The target is a glycosyltransferase family 2 protein from Bacillota, possibly a single domain of it.

Target sequence: MITSIVVLTYNELDKTKQCIDSLYKHTKRDDYELIIVDNGSSDGTKAYIQSLSDVIFIDNEKNQGFAKGCNQGLNVATGADVLFLNNDTVLTPNWLEPLRKALHETDQVAW

Starting minibinder sequence: MAAFRAFARDVAQALRREFDLSEDEVVYRVLEYPNGTLGLALRLPKGGTWSSVVRAIDELSRRYADEFEAAGTTPQILARLDNGPLNRRVDN

The two are predicted to dock like this:
């Protein structure tokens, strides 16, 4: 089972690097596909994304907003699950499994 | 955290209304990770669409924007259509 992880970016290169590094470090590569939608960055973010392997890059000229960016990612997503991941997130060990398990269990509201 | 829980409840309610679903048919959980990151796991039964999920998230994120900006965080959202086909709609 594959989760499609959609990251929407607009500048903030250092945060995006930190986020992607944590994703690579704490997530088994076979569990996800990574889709990055850049909404018109001008700070080197596009070049950084282009340097990444095995990433689907959607390269927008202008900031088109959250909904359109997310829909662009959804259009190419092939996973059974979709995660919209903010570029300012620092992921932790085993972060994905609790989210996946929450979708399989009925009516468990709190951890 | 109160704003994020309210946001999650409103997203689930909007989807229940759109698809005429009962409370038990749109399941969600709010997660808080050790580093303060917030997550929302959301599951829809057959008949839900990804475009509806994105629209609900977009509209309600704007409604809660001031509270989220003050908190300095943006929630992570995982959504899954339970046992239904993945509907890949791009435009609305």
């Amino acid at each position: 089972m594959i989760t499609s992880i959609v990251v929407l970016t607009y500048n903030e290169l250092d945060k995006t690097k930190q986020c992607i590094d944590s994703l690579y470090k704490h997530t088994k590569r076979d569990d996800y596909e990574l889709i990055i939608v850049d909404n018109g960055s001008s700070d080197g973010t596009k070049a950084y994304i282009q340097s990444l392997s095995d990433v689907i890059f959607i390269d927008n000229e202008k900031n088109q907003g959250f909904a359109k960016g997310c829909n662009q990612g959804l259009n190419v997503a092939t996973g059974a699950d979709v995660l919209f991941l903010n570029n300012d997130t620092v992921l932790t060990p085993n972060w994905l499994e609790p989210l996946r398990k929450a979708l399989h269990e009925t009516d468990q509201v709190a951890w | 955290m109160a704003a994020f829980r309210a946001f999650a409840r409103d997203v689930a309610q909007a989807l229940r209304r759109e698809f005429d679903l009962s409370e038990d048919e749109v399941v969600y959980r709010v997660l808080e990770y050790p580093n303060g990151t917030l997550g929302l796991a959301l599951r829809l039964p057959k008949g839900g669409t990804w475009s509806s999920v994105v629209r609900a998230i977009d509209e309600l994120s704007r409604r809660y924007a001031d509270e989220f900006e003050a908190a300095g965080t943006t929630p992570q959202i995982l959504a899954r259509l339970d046992n239904g086909p993945l509907n890949r709609r791009v435009d609305n």

All structures and binding outcomes described here were computed, and none was measured in an assay.

## Variant 1: L40F

Bearing L40F, the binder was predicted to bind about as strongly as the starting design. Leu40, on the binder's second strand, only grazed the target's Leu99, and the larger phenylalanine reached no further into the interface. The edit was not kept.

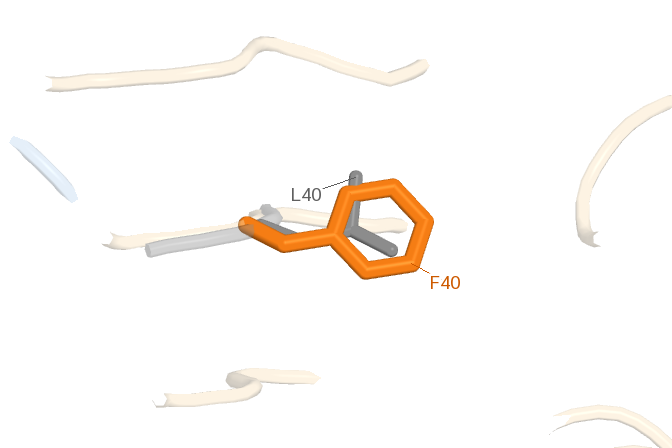
L40F, with no target residue near enough to draw; close-ups show the old side chain in gray, the new in orange and target residues in blue. Only one of the repeated predictions is pictured each time, with dashes for its possible hydrogen bonds; a bond that most other predictions lack is treated as absent in the text.

## Variant 2: R43K and L78M

In this binder, R43K and L78M together made little difference to modelled binding, and neither was kept. On the binder's second strand, Lys43 traded arginine's hydrogen bond to the target's Leu103 backbone for a salt bridge with Asp107. On the third strand, Met78 retained leucine's contacts with the target's Leu83, Leu99 and Leu103 and added Asp81 and Arg100. Both edits preserved their position's chemical character, which may explain the tolerance.

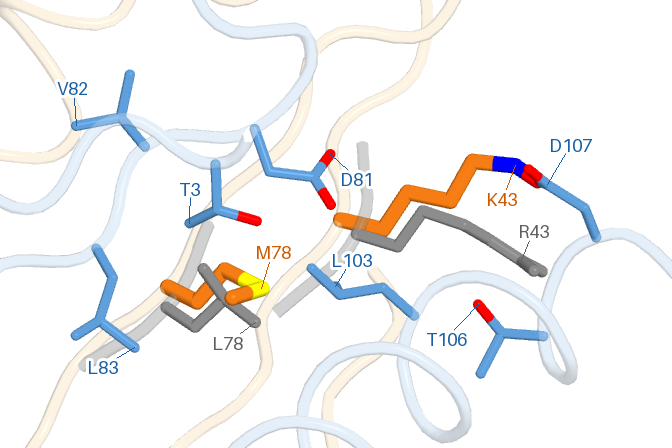
R43K and L78M, with target residues including Asp81, Leu83, Leu103 and Asp107.

## Variant 3: L78K

In simulations of the complex, the L78K variant bound far less favorably than the starting design and was discarded. The binder's Leu78 had nestled among the target's Leu83, Leu99 and Leu103, whereas the lysine variant could not be placed reliably. Burying a charge among leucines is costly, which would explain why lysine failed where the similarly flexible but uncharged methionine had been accepted.

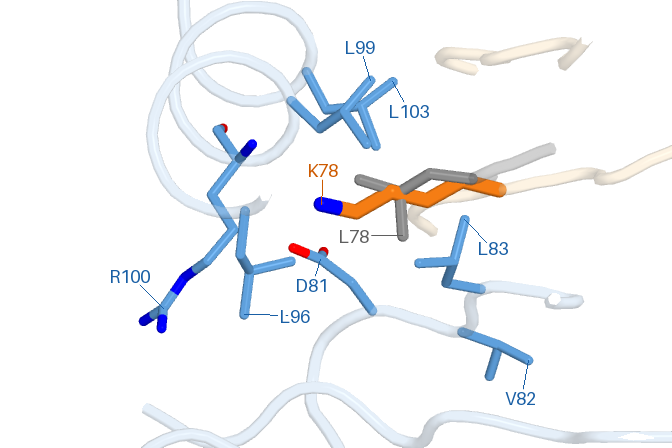
L78K, with target residues including Leu83, Leu99 and Leu103.

## Variant 4: E32D

Our calculations indicated that E32D was roughly neutral toward complex formation, and it was not adopted. Neither glutamate nor the shorter aspartate at this position on the binder's first strand made lasting contact with the target.

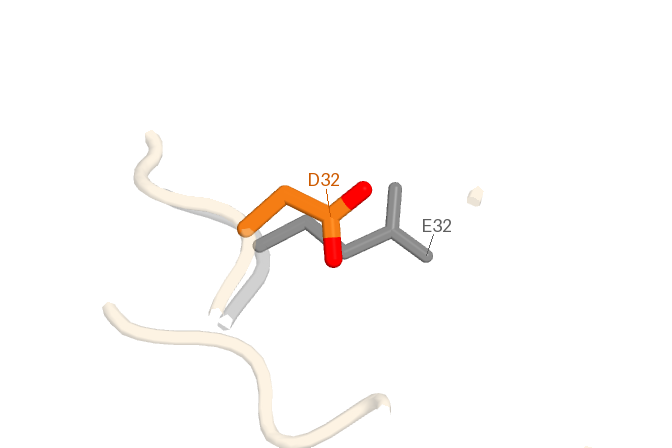
E32D, with no target residue close enough to be drawn.

## Variant 5: A41M

A41M was expected to weaken binding greatly and was set aside. Ala41, on the binder's second strand, had rested against Leu103 in a target helix. With the much longer methionine, no dependable binding arrangement emerged, leaving no contacts from which to establish a cause.

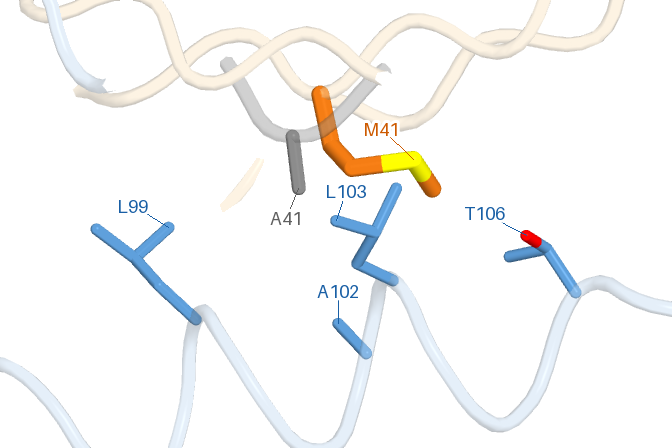
A41M, with the target's Leu99, Ala102, Leu103 and Thr106.

## Variant 6: Y33I and L86N

The prediction for Y33I with L86N placed the pair below the starting design, so both were dropped. Tyr33, on the binder's first strand, had lain against the target's Trp95 and Leu99 and hydrogen-bonded to the Trp95 backbone. Isoleucine kept the packing but had no hydroxyl for that bond. In a binder loop, L86N removed a faint contact with the target's Ala77, and the binder as a whole shifted. The missing hydrogen bond was a plausible cause, though the edits' effects could not be separated.

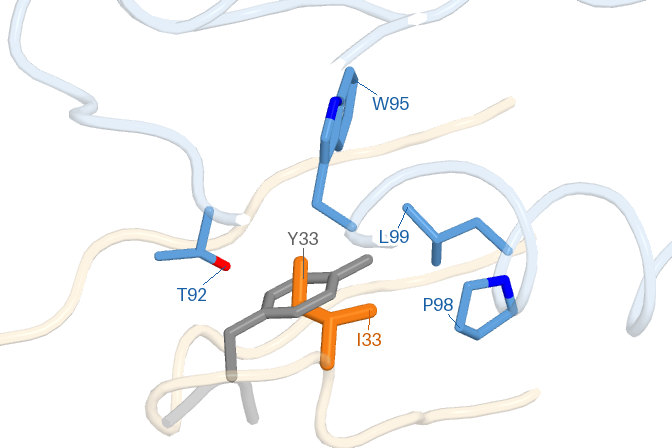
Y33I, with the target's Thr92, Trp95, Pro98 and Leu99.

## Variant 7: Q76A

With Q76A, the binder was predicted to bind more strongly, and this variant became the best design so far. Gln76, on the binder's third strand, had pressed against the target's Leu85; alanine only brushed Phe84 and Leu85. Meanwhile, the binder's Leu86 gained contacts with the target's Gly79, Asp81 and Val82. Removing a sizeable polar side chain from a hydrophobic spot may have let the paired binder and target strands settle together more easily.

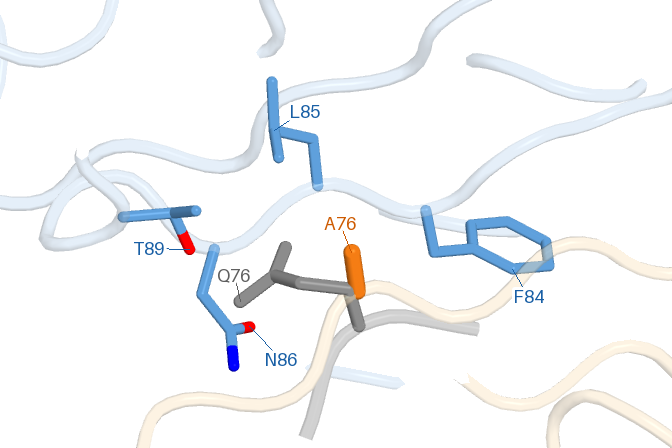
Q76A, with the target's Phe84, Leu85, Asn86 and Thr89.

## Variant 8: V54I

In the Q76A binder, V54I reduced predicted binding and was not kept. Val54, on the binder's second helix, had met Ala67 and Cys70 in a target helix. Isoleucine reached those as well as Phe66, Asn71, Leu74 and Phe84. Touching more residues did not help, perhaps because the extra methyl group crowded a site that valine already filled.

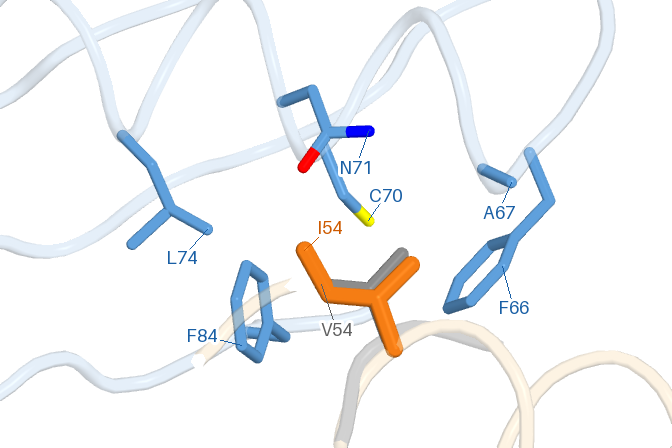
V54I, with target residues including Phe66, Ala67, Cys70 and Phe84.

## Variant 9: D58L

The modelled D58L variant bound less favorably than the best design so far, so aspartate stayed. Asp58, a turn further along the binder's second helix, had touched the target's Phe66 and Ala67; leucine touched only Phe66. Contacts elsewhere were both gained and lost. A hydrophobic neighbor might seem to suit phenylalanine, but it brought no predicted benefit here.

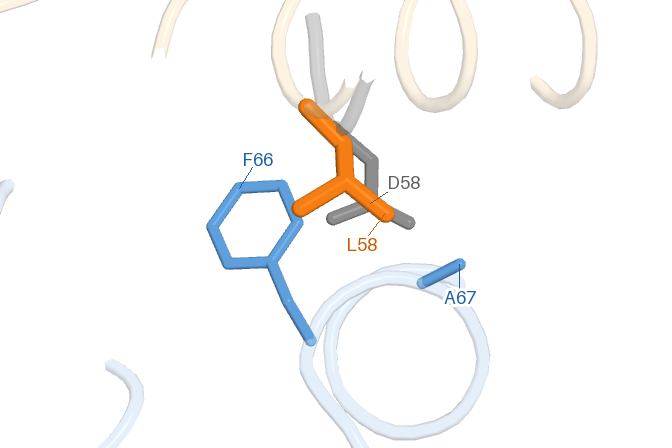
D58L, with the target's Phe66 and Ala67.

## Variant 10: W50Y

Calculations showed W50Y to be about neutral toward complex formation, and it was not carried forward. On the binder's second helix, tyrosine covered the target's Leu74 and Val82 just as tryptophan had. Either aromatic ring apparently sufficed for this hydrophobic patch.

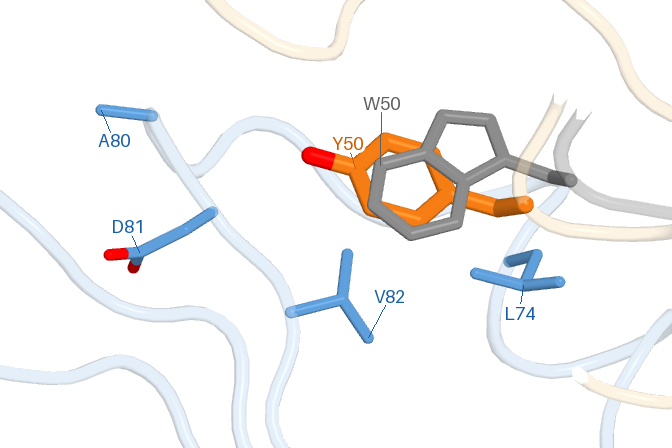
W50Y, with the target's Leu74, Ala80, Asp81 and Val82.

## Variant 11: V54I and N87M

V54I combined with N87M was expected to weaken binding, and both were discarded. The binder's Ile54 again spread beyond the target's Ala67 and Cys70, onto Phe66, Leu74 and Phe84. In a binder loop, Met87 lost asparagine's light touch on the target's Ala77, and neighboring Leu86 came away from Gly79, Asp81 and Val82. Since V54I had been unfavorable alone, it could account for the result, leaving the effect of N87M unresolved.

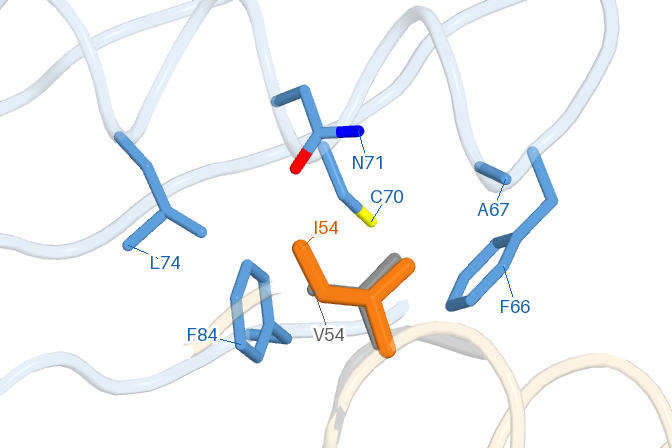
V54I, with target residues including Phe66, Ala67, Cys70 and Leu74.

## Variant 12: D58E

Modelling put D58E below the best design so far, and it was dropped. Glutamate kept the charge of the binder's Asp58 and its contact with the target's Ala67, but lost Phe66. With leucine also unfavorable, the position seemed to need aspartate's combination of short reach and polarity; neither charge nor a similar shape was enough.

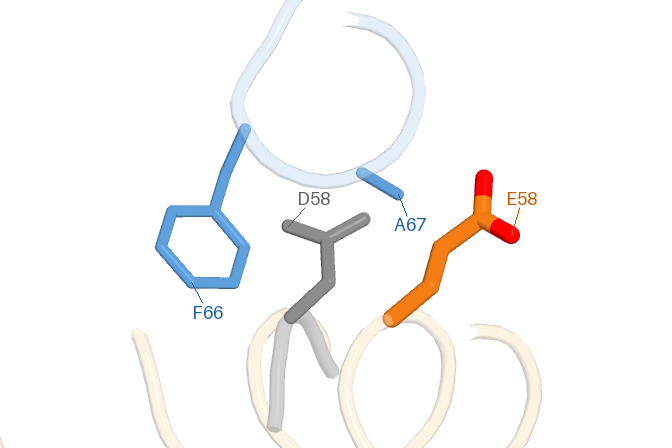
D58E, with the target's Phe66 and Ala67.

## Variant 13: Y33H

Carrying Y33H, the binder was predicted to bind far less strongly, so tyrosine was retained. The binder's Tyr33 had both packed against the target's Trp95 and hydrogen-bonded to its backbone, while the histidine variant yielded no trustworthy complex. Histidine is shorter and more polar, and may have served neither role well. Together with the isoleucine variant, this suggested that both tyrosine's ring and its hydroxyl mattered.

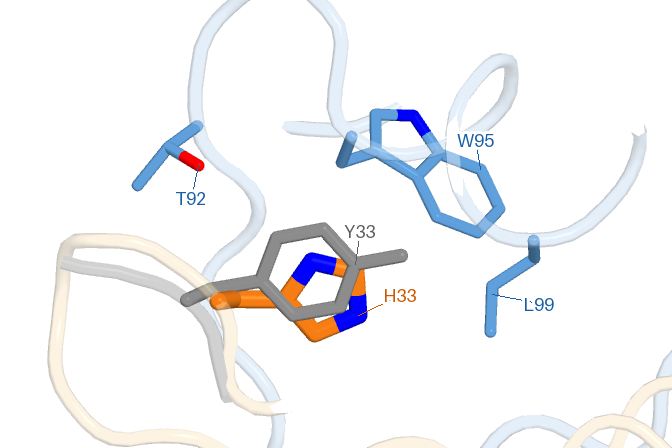
Y33H, with the target's Thr92, Trp95 and Leu99.

## Variant 14: I77L

In this binder, I77L lowered computed binding strength and was not adopted. Ile77, on the binder's third strand, had formed a backbone-to-backbone hydrogen bond with the target's Phe84. Leucine lost it and only skimmed Leu83 and Phe84. Beta-branched residues such as isoleucine favor an extended backbone, so the swap may have loosened the strand pairing.

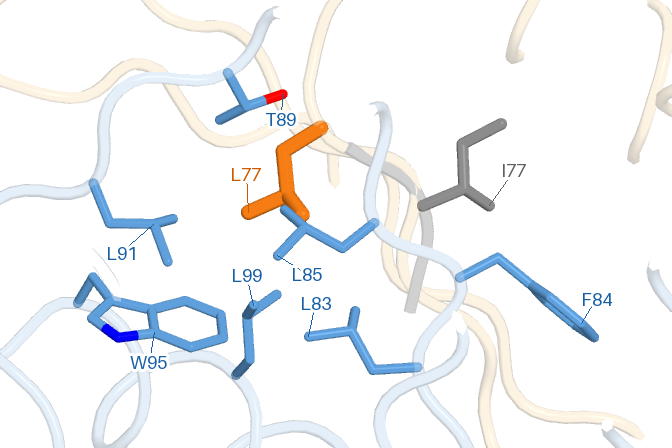
I77L, with the old binder laid onto the new pose and target residues including Leu83, Phe84 and Leu85.

## Variant 15: A41M

Simulated in the binder carrying Q76A, the A41M variant bound about as favorably as the best design so far and was not kept. The binder's Met41 retained alanine's contact with the target's Leu103 and added Ala102. The same edit had been very unfavorable in the starting design, so its predicted effect appeared to depend on the surrounding sequence. The contacts did not reveal why.

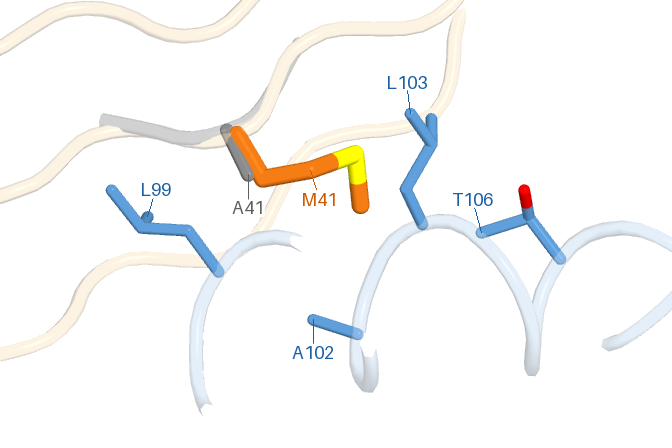
A41M, with the target's Leu99, Ala102, Leu103 and Thr106.

## Variant 16: A41V

Our calculations indicated that A41V disfavored complex formation, so alanine remained. Valine reached the target's Leu99 and Ala102 as well as Leu103, but the binder's nearby Arg29 and Leu31 lost contact with Ala102 and Trp111, respectively. Size alone could not explain this, since methionine had fitted the same design. Valine's branching close to the backbone may have been harder to accommodate than a flexible chain.

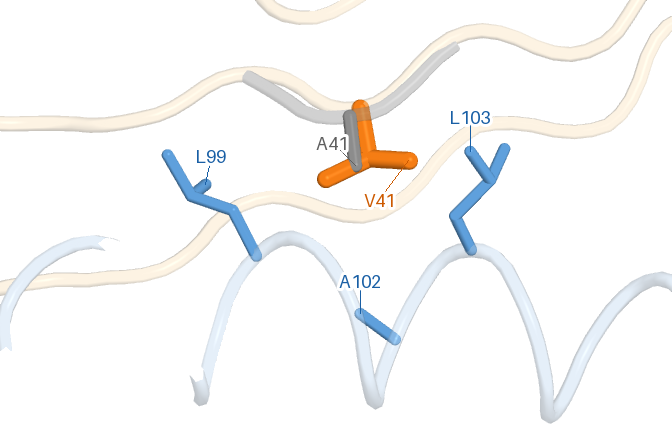
A41V, with the target's Leu99, Ala102 and Leu103.

## Variant 17: P75Y

P75Y was expected to improve binding greatly, and it joined Q76A in the best design so far. Pro75, at the start of the binder's third strand, had made a backbone hydrogen bond to Asn86 in a target loop. Tyrosine instead packed against Asn86 and made a backbone hydrogen bond to Thr89. The binder's Thr74 and Ala76 also gained contacts with the target's Thr89 and Leu83, respectively. Replacing proline frees a backbone NH and relaxes the chain, which, along with the added ring, may have improved the fit to this loop.

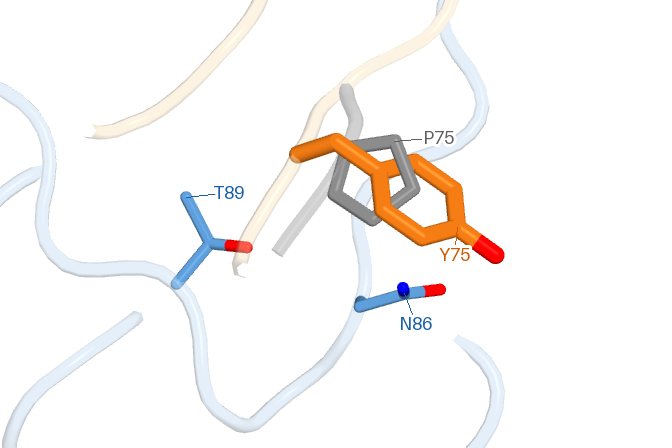
P75Y, with the target's Asn86 and Thr89.

## Variant 18: V11I

The prediction for V11I was about level with the best design so far, and the edit was left out. Position 11, in the binder's first helix, made no persistent target contact as either valine or isoleucine, consistent with a conservative change having little effect.

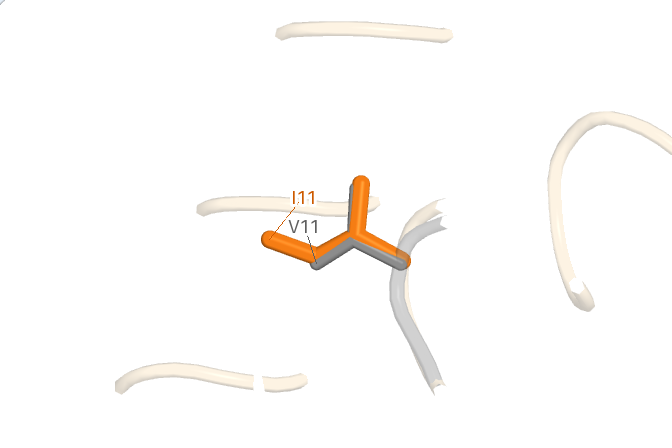
V11I, with no target residue close enough to be drawn.

## Variant 19: F19H and P45L

Bearing F19H and P45L, the binder was predicted to bind more strongly than the best design so far, and both edits were kept. Neither position 19, in the binder's first helix, nor position 45, in a binder loop, held a steady target contact before or after. The contacts therefore did not explain the gain, and neither edit could be credited individually.

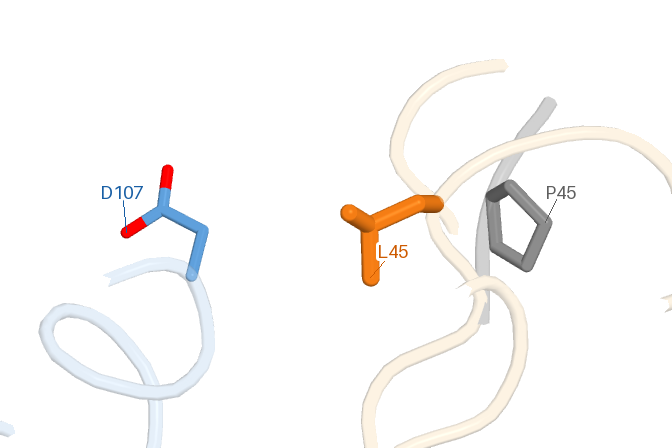
P45L, with the target's Asp107.

## What the target wants from a binder

The best design overall carried F19H, P45L, Tyr75 from P75Y and Ala76 from Q76A. It was predicted to bind far better than the starting design, with a confidently modelled interface.

Final sequence: MAAFRAFARDVAQALRREHDLSEDEVVYRVLEYPNGTLGLALRLLKGGTWSSVVRAIDELSRRYADEFEAAGTTYAILARLDNGPLNRRVDN

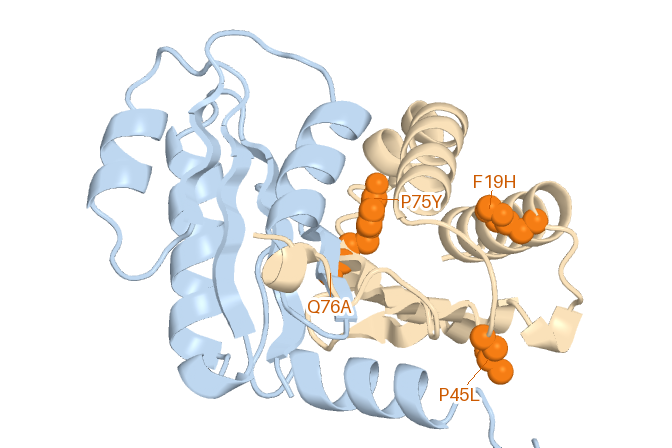
The final complex, with the target in pale blue, the binder in pale orange and side chains that differ from the start as orange spheres.

The predictions favored a binder strand paired with the target's strand, through backbone hydrogen bonds from the binder's Ile77 and Ala79 to Phe84 and Val82. Along this binder strand, they favored tyrosine over proline at 75, a small side chain at 76 and beta-branched isoleucine at 77. Position 78 needed a hydrophobic residue facing the target's Leu83, Leu99 and Leu103, while the binder's Arg80 formed a salt bridge with the target's Asp81.

Against the target helix running from Trp95 to Leu103, the predictions favored tyrosine at binder position 33, for packing and hydrogen bonding, and alanine as the dependable choice at 41. Against the helix running from Phe66 to Leu74, they favored an aromatic ring at binder position 50, compact valine at 54 and aspartate at 58.

The computed results argued against lysine at binder position 78, histidine at 33, leucine at 77, valine at 41, isoleucine at 54, and leucine or glutamate at 58. Extra contacts from a larger side chain were a poor guide by themselves. The largest predicted gain came where the binder's third strand met the target's loop at Asn86 and Thr89.